Mutations in a minibinder against an ArnR1-like winged helix protein

The target is an ArnR1-like winged helix-turn-helix domain-containing protein from Chlamydiota.

Here is its sequence: MSHKAHTADERFIICAYQALEALNDKEAPLNFYQVGEKAGITHKGVKAICKLLIQANFIKKISDEEIYLTQNGEQLALRLLDE

And here is the starting binder, our first reference: SREEKIIEEIENLLKKVVNAPEVDEKELEKIKKEIKKILKKNKVSEEDRNIIKVRAIRFVAKEMGIDIEKLEDYSEDAKEKLEKFQKMLLIALQ

Here is the predicted structure of the unmutated complex.
């Protein structure tokens, strides 16, 4: 559980990681709107957040609504949760 | 912590240029090189670069008064300025 307030992009990465843990599949595709909702991000805002995260190589886009978490994204999530 | 000090040093560099009325490409290149020197001097790992990358980009947006969730509502000039800083930071923190 986080001990520190996180920004929307950080919350997205944490929520993506936690969704993969729940699925017990680190490589599962995730619906980024559903991840965004868990992270408290509007449907409008989540596209902008995802664009930034894709450019930084924390997620990769699979389709119009699906992404997967990269190894860099997993490392970021673990680091943020450890804070 | 050491990580927090590195992030703070980078943020102080960014403050010098973010609020200028125009983006000076020469100054942006200078800041990029200074960030690379800080990372090399402190032997910053790839994992640490990931968290610094996210926080530096958010810091720039904050200093510009931009809510990234509402980015499409901002002027084209504001979006271009943010994009230039984002691009520089992504290169510097590769």

Every structure and every change in binding we discuss is predicted, and none has been measured.

1. We begin with E4Y/N50Q/V54K. In the binder's third helix, N50 rests against target F58, and V54 against target E10 and F58; E4, in the first helix, has no steady partner. In this variant, the predicted bond with the target is far weaker than in the reference. No reliable bound arrangement emerges. Burying a lysine beside an aromatic ring is a plausible cause, but we cannot separate the mutations.

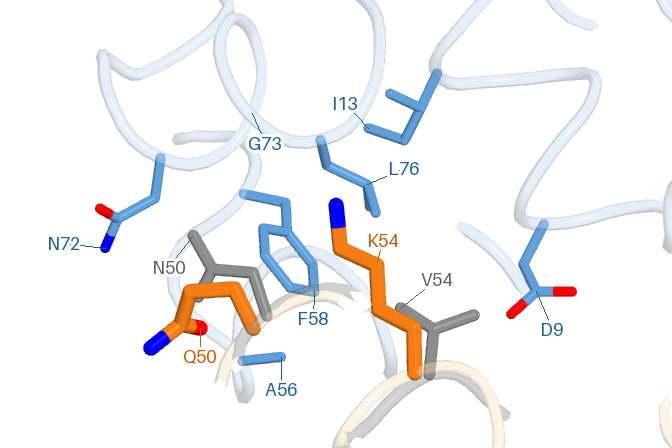
V54K and N50Q are overlaid on the reference pose near target D9, A56 and F58, with old side chains gray, new ones orange and target residues blue. Dashes in these pictures mark polar contacts in a single prediction; the discussion ignores those that don't recur across predictions.

2. Next comes E3L/R55L/Q86F. Binder E3 forms a salt bridge with target R79. R55, in the third helix, pairs with target E10 and E83, although it lies near the target's positive K4. Q86, in the fourth helix, hydrogen-bonds to target Q55. On this prediction, the mutations would make binding much weaker. The binder's placement becomes uncertain, perhaps because hydrophobic side chains cannot replace those polar links.

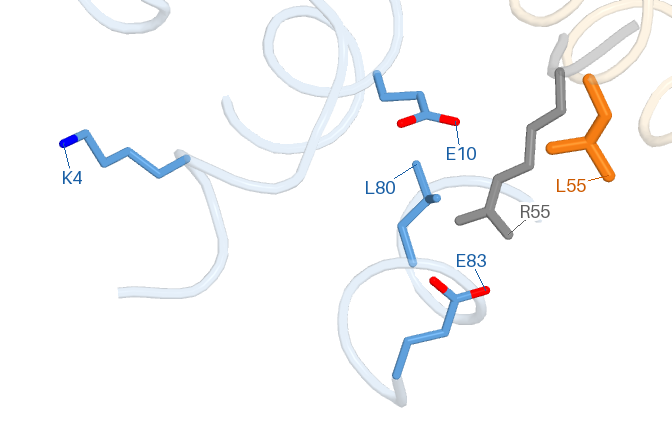
R55L is shown with target K4, E10, L80 and E83.

3. Now take D48W/N50H/I51Y, all in the third helix. D48 pairs with target R79, N50 touches target F58, and I51 nestles against target L76, R79 and L80. If these mutations are introduced, the computed verdict is severe impairment. There is no convincing complex to inspect, but the added rings may crowd a closely fitted surface.

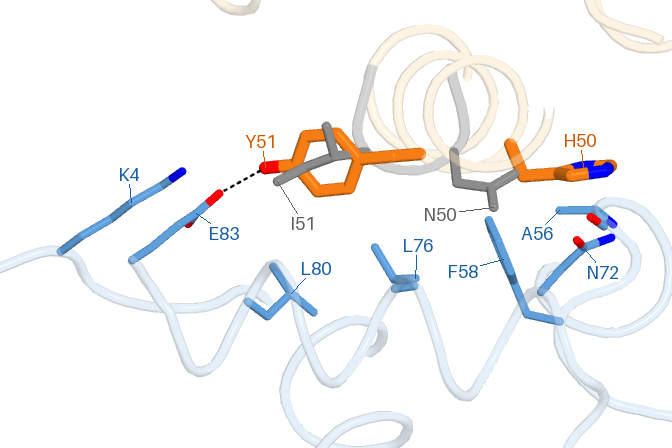
I51Y and N50H appear among target F58, N72, L76 and L80.

4. E69Y changes a binder loop residue that lies against target G45 and I49. Where this mutation is made, the predicted affinity slips. The binder no longer has a well-defined position, so we can only suspect that this spot prefers glutamate's charge or flexibility to a rigid ring.

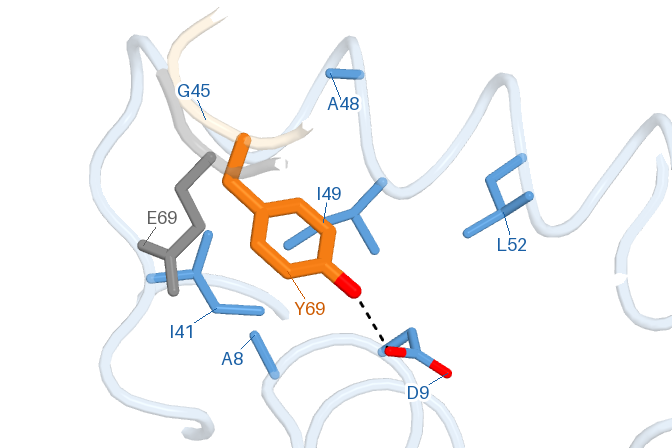
E69Y is shown near target A8, I41, G45 and I49.

5. Back in the third helix, we have E46Q/N50Y/R58E. E46 grazes target N72, N50 meets target F58, and R58 leans on target T7 while pairing with target D9. In this variant, the modelled association is far weaker than in the reference. No dependable pose results. Reversing the charge opposite D9 should cause repulsion, though the bulky tyrosine could also be responsible.

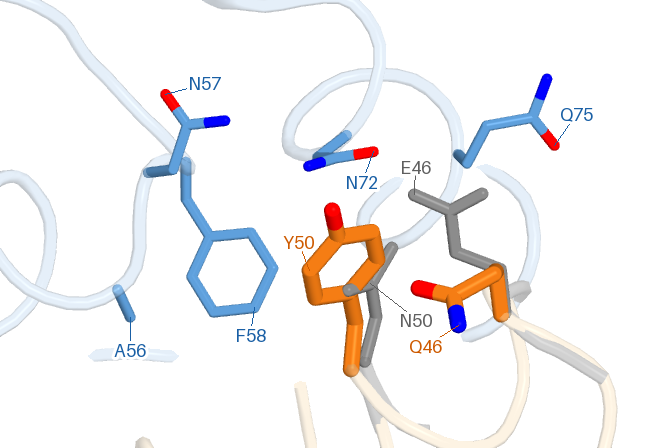
N50Y and E46Q are overlaid on the reference pose beside target N57, F58 and N72.

6. D48E/K53E/R55M alters the same helix. D48 pairs with target R79, K53 lies across target A56 and F58, and R55 pairs with target E10 and E83. On this prediction, the set would weaken binding greatly. The docking is unresolved. Removing positive charge from a helix that faces acidic target residues may contribute, as may lengthening the side chain at 48.

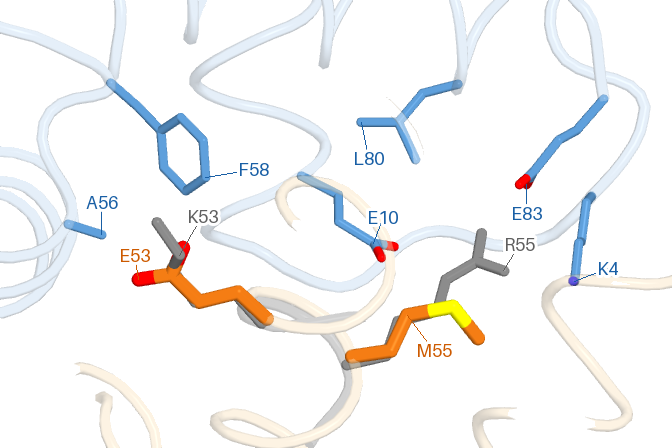
K53E and R55M are overlaid on the reference pose near target E10, A56, F58 and E83.

7. N50I changes only the binder asparagine beside target F58. If it is introduced, the predicted verdict is impairment. We get no trustworthy view of the new contacts. Isoleucine branches right next to the backbone, and that shape may fit poorly here, even with an aromatic neighbor on offer.

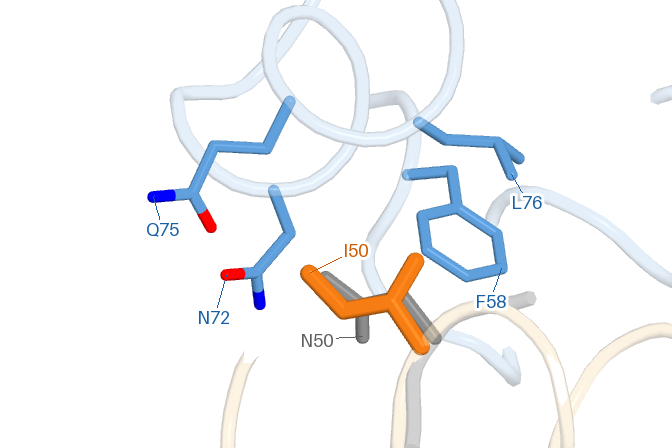
N50I is shown with target F58, N72, Q75 and L76.

8. R55P replaces the binder arginine that pairs with target E10 and E83 and sits near target K4. Where it is made, the computed affinity is roughly preserved. Proline has no lasting contact with the target. Binder I51 loses target L76 and binder K53 loses target F58, while binder V54 gains target D9. Proline usually strains a helix, so this tolerance suggests that the arginine contributes little overall, its attractions perhaps offset by repulsion from K4. We keep the starting reference.

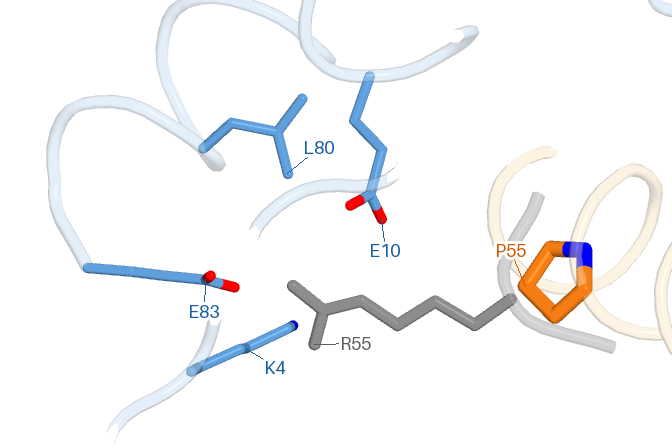
R55P appears alongside target K4, E10, L80 and E83.

9. Consider E47I, at a third-helix glutamate that rests on target Q75. In this variant, the predicted bond with the target is far stronger than in the reference. Isoleucine keeps the Q75 contact, and its neighbors adjust. Binder N50 now touches target A56 and hydrogen-bonds to its backbone, and binder V54 reaches target L52. Meanwhile, binder K53 leaves target F58 and binder L90 leaves target A56. A hydrophobic side chain is probably cheaper to bury here than a charge, letting the helix seat better. This design becomes the reference.

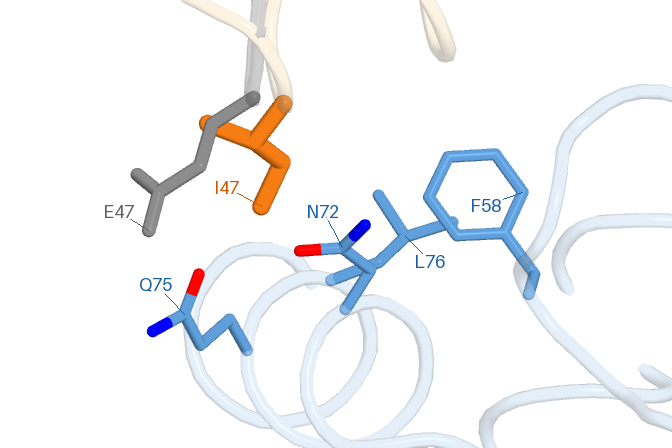
E47I is shown near target F58, N72, Q75 and L76, with the old binder overlaid on the new pose.

10. On that background, N50L replaces the asparagine that touches target A56 and F58 and bonds to the A56 backbone. On this prediction, binding would be about the same. Leucine gives up the hydrogen bond, keeps the packing and reaches target N72, while binder I47 shifts from target Q75 to N72. Extra packing may repay the lost bond. The mutation is not carried forward.

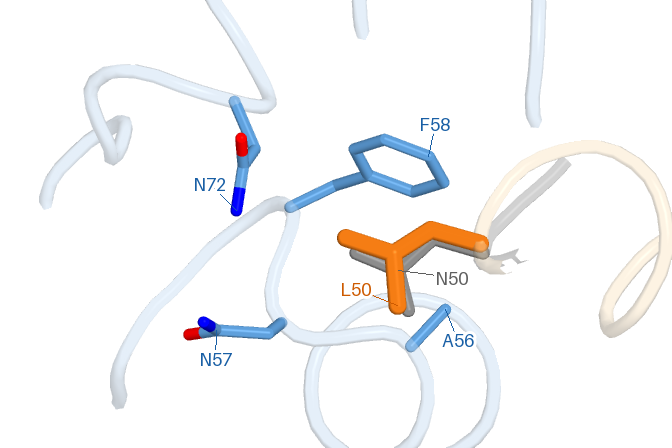
N50L sits beside target A56, N57, F58 and N72.

11. E69N returns us to the loop glutamate, which in this reference touches target I49. If it is introduced, the expected verdict is a large impairment. The binder cannot be placed with confidence. Since tyrosine and asparagine both fare poorly here, bulk alone is an unlikely explanation; glutamate's charge or flexible reach may be what matters.

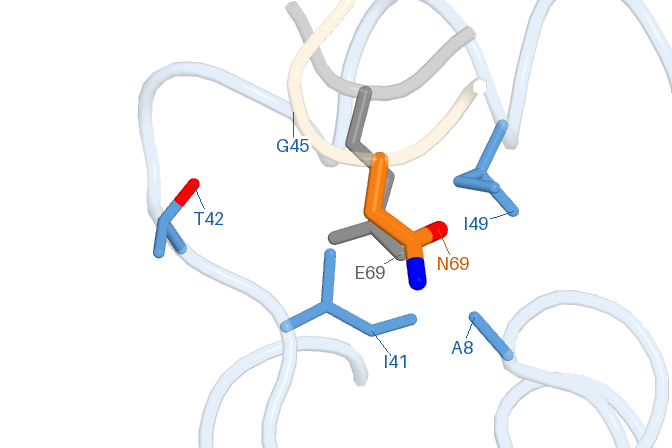
E69N is shown near target A8, I41, G45 and I49.

12. Now we have E46A/K53R/R58M. Binder E46 brushes target N57 and N72, K53 rests on target A56, and R58 lies against target T7 and D9, forming a salt bridge with the latter. Where these mutations are made, the modelled affinity falls sharply. In the binder, A46 has no steady partner, R53 bonds to the backbone of target Q55, and M58 only skims target D9 and L52. Binder I47 gains target N72, binder I51 trades target R79 for F58, and binder E69 and L90 lose their packing. The missing salt bridge is a likely cause, though it is not isolated.

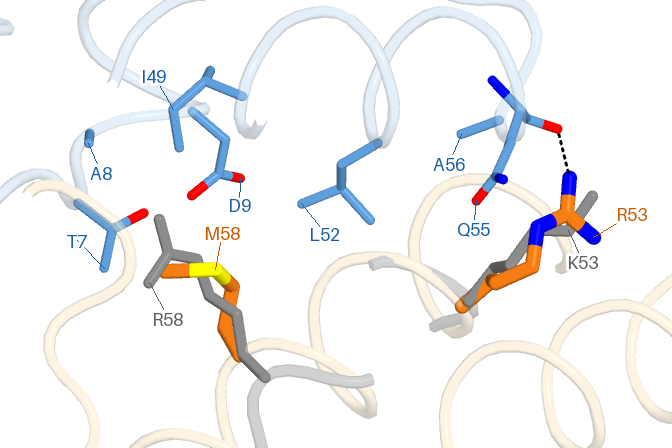
R58M and K53R appear with target T7, D9, L52, Q55 and A56.

13. N50F puts a ring in place of the asparagine that meets target F58 and the backbone of target A56. In this variant, the computed interaction is much weaker than in the reference. No credible complex emerges. Leucine is tolerated without the hydrogen bond, so the likelier difficulty is phenylalanine's size and rigidity.

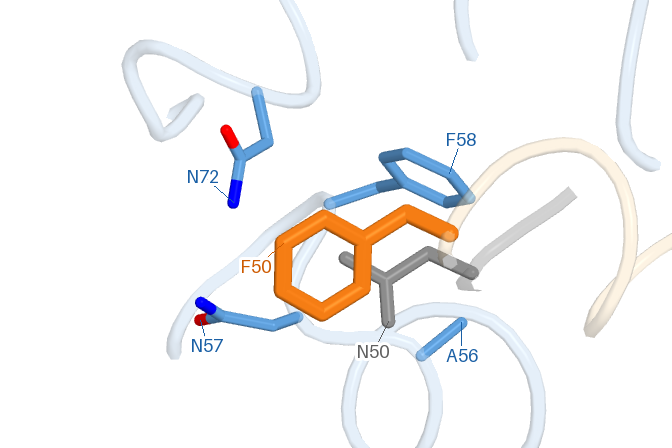
N50F is shown with target A56, N57, F58 and N72.

14. L90N changes a fourth-helix leucine that lies against target Q55. On this prediction, it would make binding stronger. The asparagine makes only glancing contact with Q55, but binder K53 now hydrogen-bonds to that residue's backbone. The benefit may be indirect, with a smaller, polar side chain allowing K53 to settle into place. The reference now carries E47I/L90N.

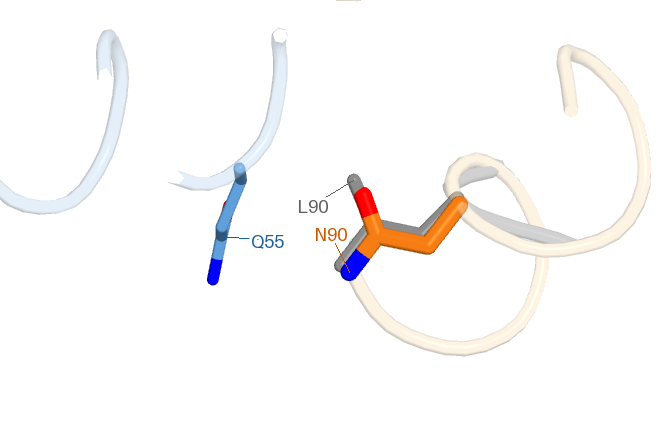
L90N is shown beside target Q55.

15. I47V trims a single carbon from the binder isoleucine resting on target Q75. If it is introduced, the predicted verdict is severe impairment. Valine still touches Q75, and binder R58 loses its packing against target D9. These modest changes do not explain so large a drop, although isoleucine's extra reach may help position the helix.

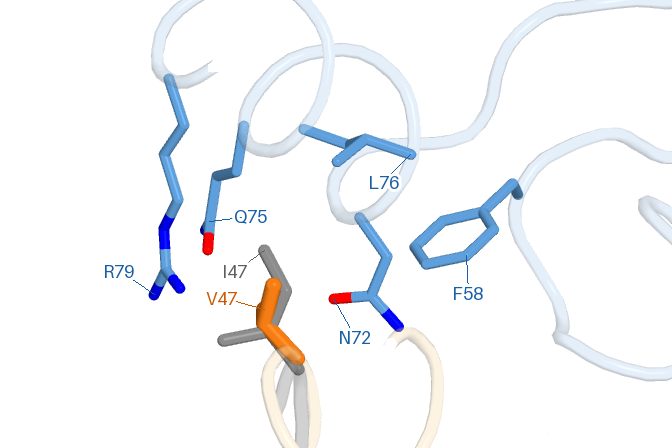
I47V appears among target F58, N72, Q75, L76 and R79.

16. Take E3L/N50S/R55K. In the current reference, binder E3 has no stable contact, N50 touches target A56 and F58 and bonds to the A56 backbone, and R55 sits near target K4 without its earlier salt bridges. Where these mutations are made, the predicted affinity climbs. L3 is also unengaged, S50 keeps the asparagine's contacts, and K55 pairs with target E10. Packing against target R79 passes from binder I51 to I47. The restored salt bridge and the compact serine could each help, but we cannot apportion credit. All three mutations join the reference.

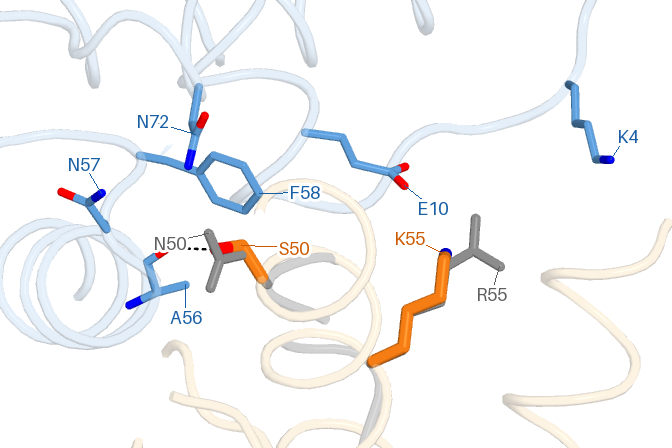
N50S and R55K are shown with target K4, E10, A56 and F58.

17. Next is I47L/S50V/R58K. Binder I47 contacts target N72, Q75 and R79; S50 meets target F58 and bonds to the target's A56 backbone; R58 touches target T7 and pairs with target D9. In this variant, the predicted hold on the target is far weaker than in the reference. The bound geometry is uncertain. Charge is conserved, so the cause may lie in altered branching at 47, valine's shape and missing hydroxyl, or lysine's shorter reach.

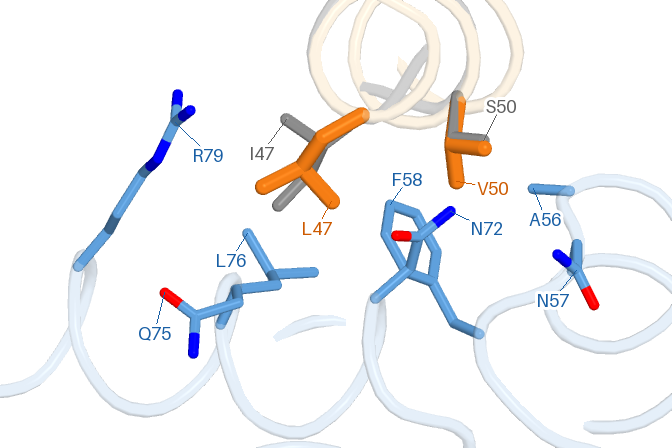
S50V and I47L are overlaid on the reference pose near target A56, F58, Q75 and R79.

18. E46S shortens the binder glutamate that lightly brushes target N57 and N72. On this prediction, it would make binding essentially no different. Binder S46 and S50 each gain a hydrogen bond to target N72, which may merely replace bonds to water. The reference stays as it is.

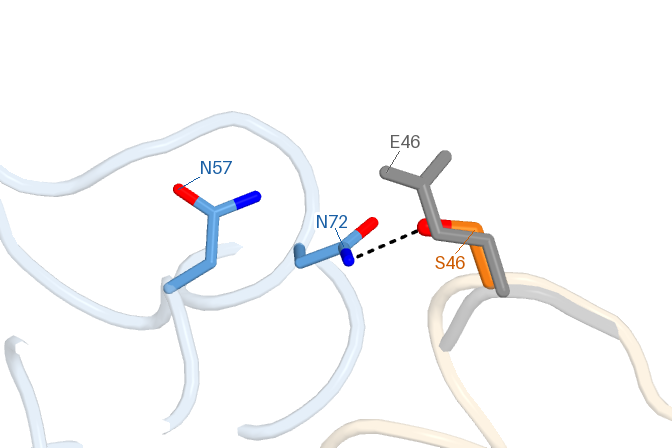
E46S is shown beside target N57 and N72.

The best overall is design 16, which carries E3L/E47I/N50S/R55K/L90N. It is predicted to bind far better than the start, and its interface is modelled with confidence.

Here is its sequence: SRLEKIIEEIENLLKKVVNAPEVDEKELEKIKKEIKKILKKNKVSEIDRSIIKVKAIRFVAKEMGIDIEKLEDYSEDAKEKLEKFQKMLNIALQ

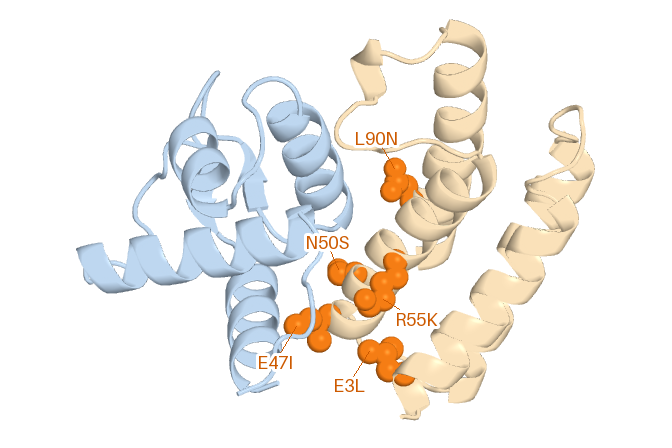
The whole final complex shows the target in pale blue and the binder in pale orange, with side chains that differ from the start as orange spheres.

So what does this target want? The predictions favor a binder whose third helix presents a well-fitted hydrophobic face. The clearest preference is isoleucine at 47, against target N72, Q75 and R79, where glutamate and valine both fare much worse. Alongside it, binder I51 meets target L76, V54 meets target L52 and F58, and I57 also meets target L52.

At binder position 50, the predictions favor a compact hydrogen-bond donor, serine or asparagine, for the backbone of target A56, although leucine is tolerated. At 90 they prefer asparagine to leucine, possibly because binder K53 can then reach the backbone of target Q55.

Around that face, the favored design matches charges: binder D48 with target R79, K55 with target E10, R58 with target D9, and loop residue D73 with target K44. Their individual worth is less certain, and position 55 even tolerates proline in the starting design. The binder loop also does best with glutamate at 69, beside target A8 and I49.

The predictions argue against isoleucine or phenylalanine at 50, and against tyrosine or asparagine at 69. More tentatively, since these mutations come only in combinations, they discourage a charge at 54, large rings at 48 and 51, and giving up the arginine at 58.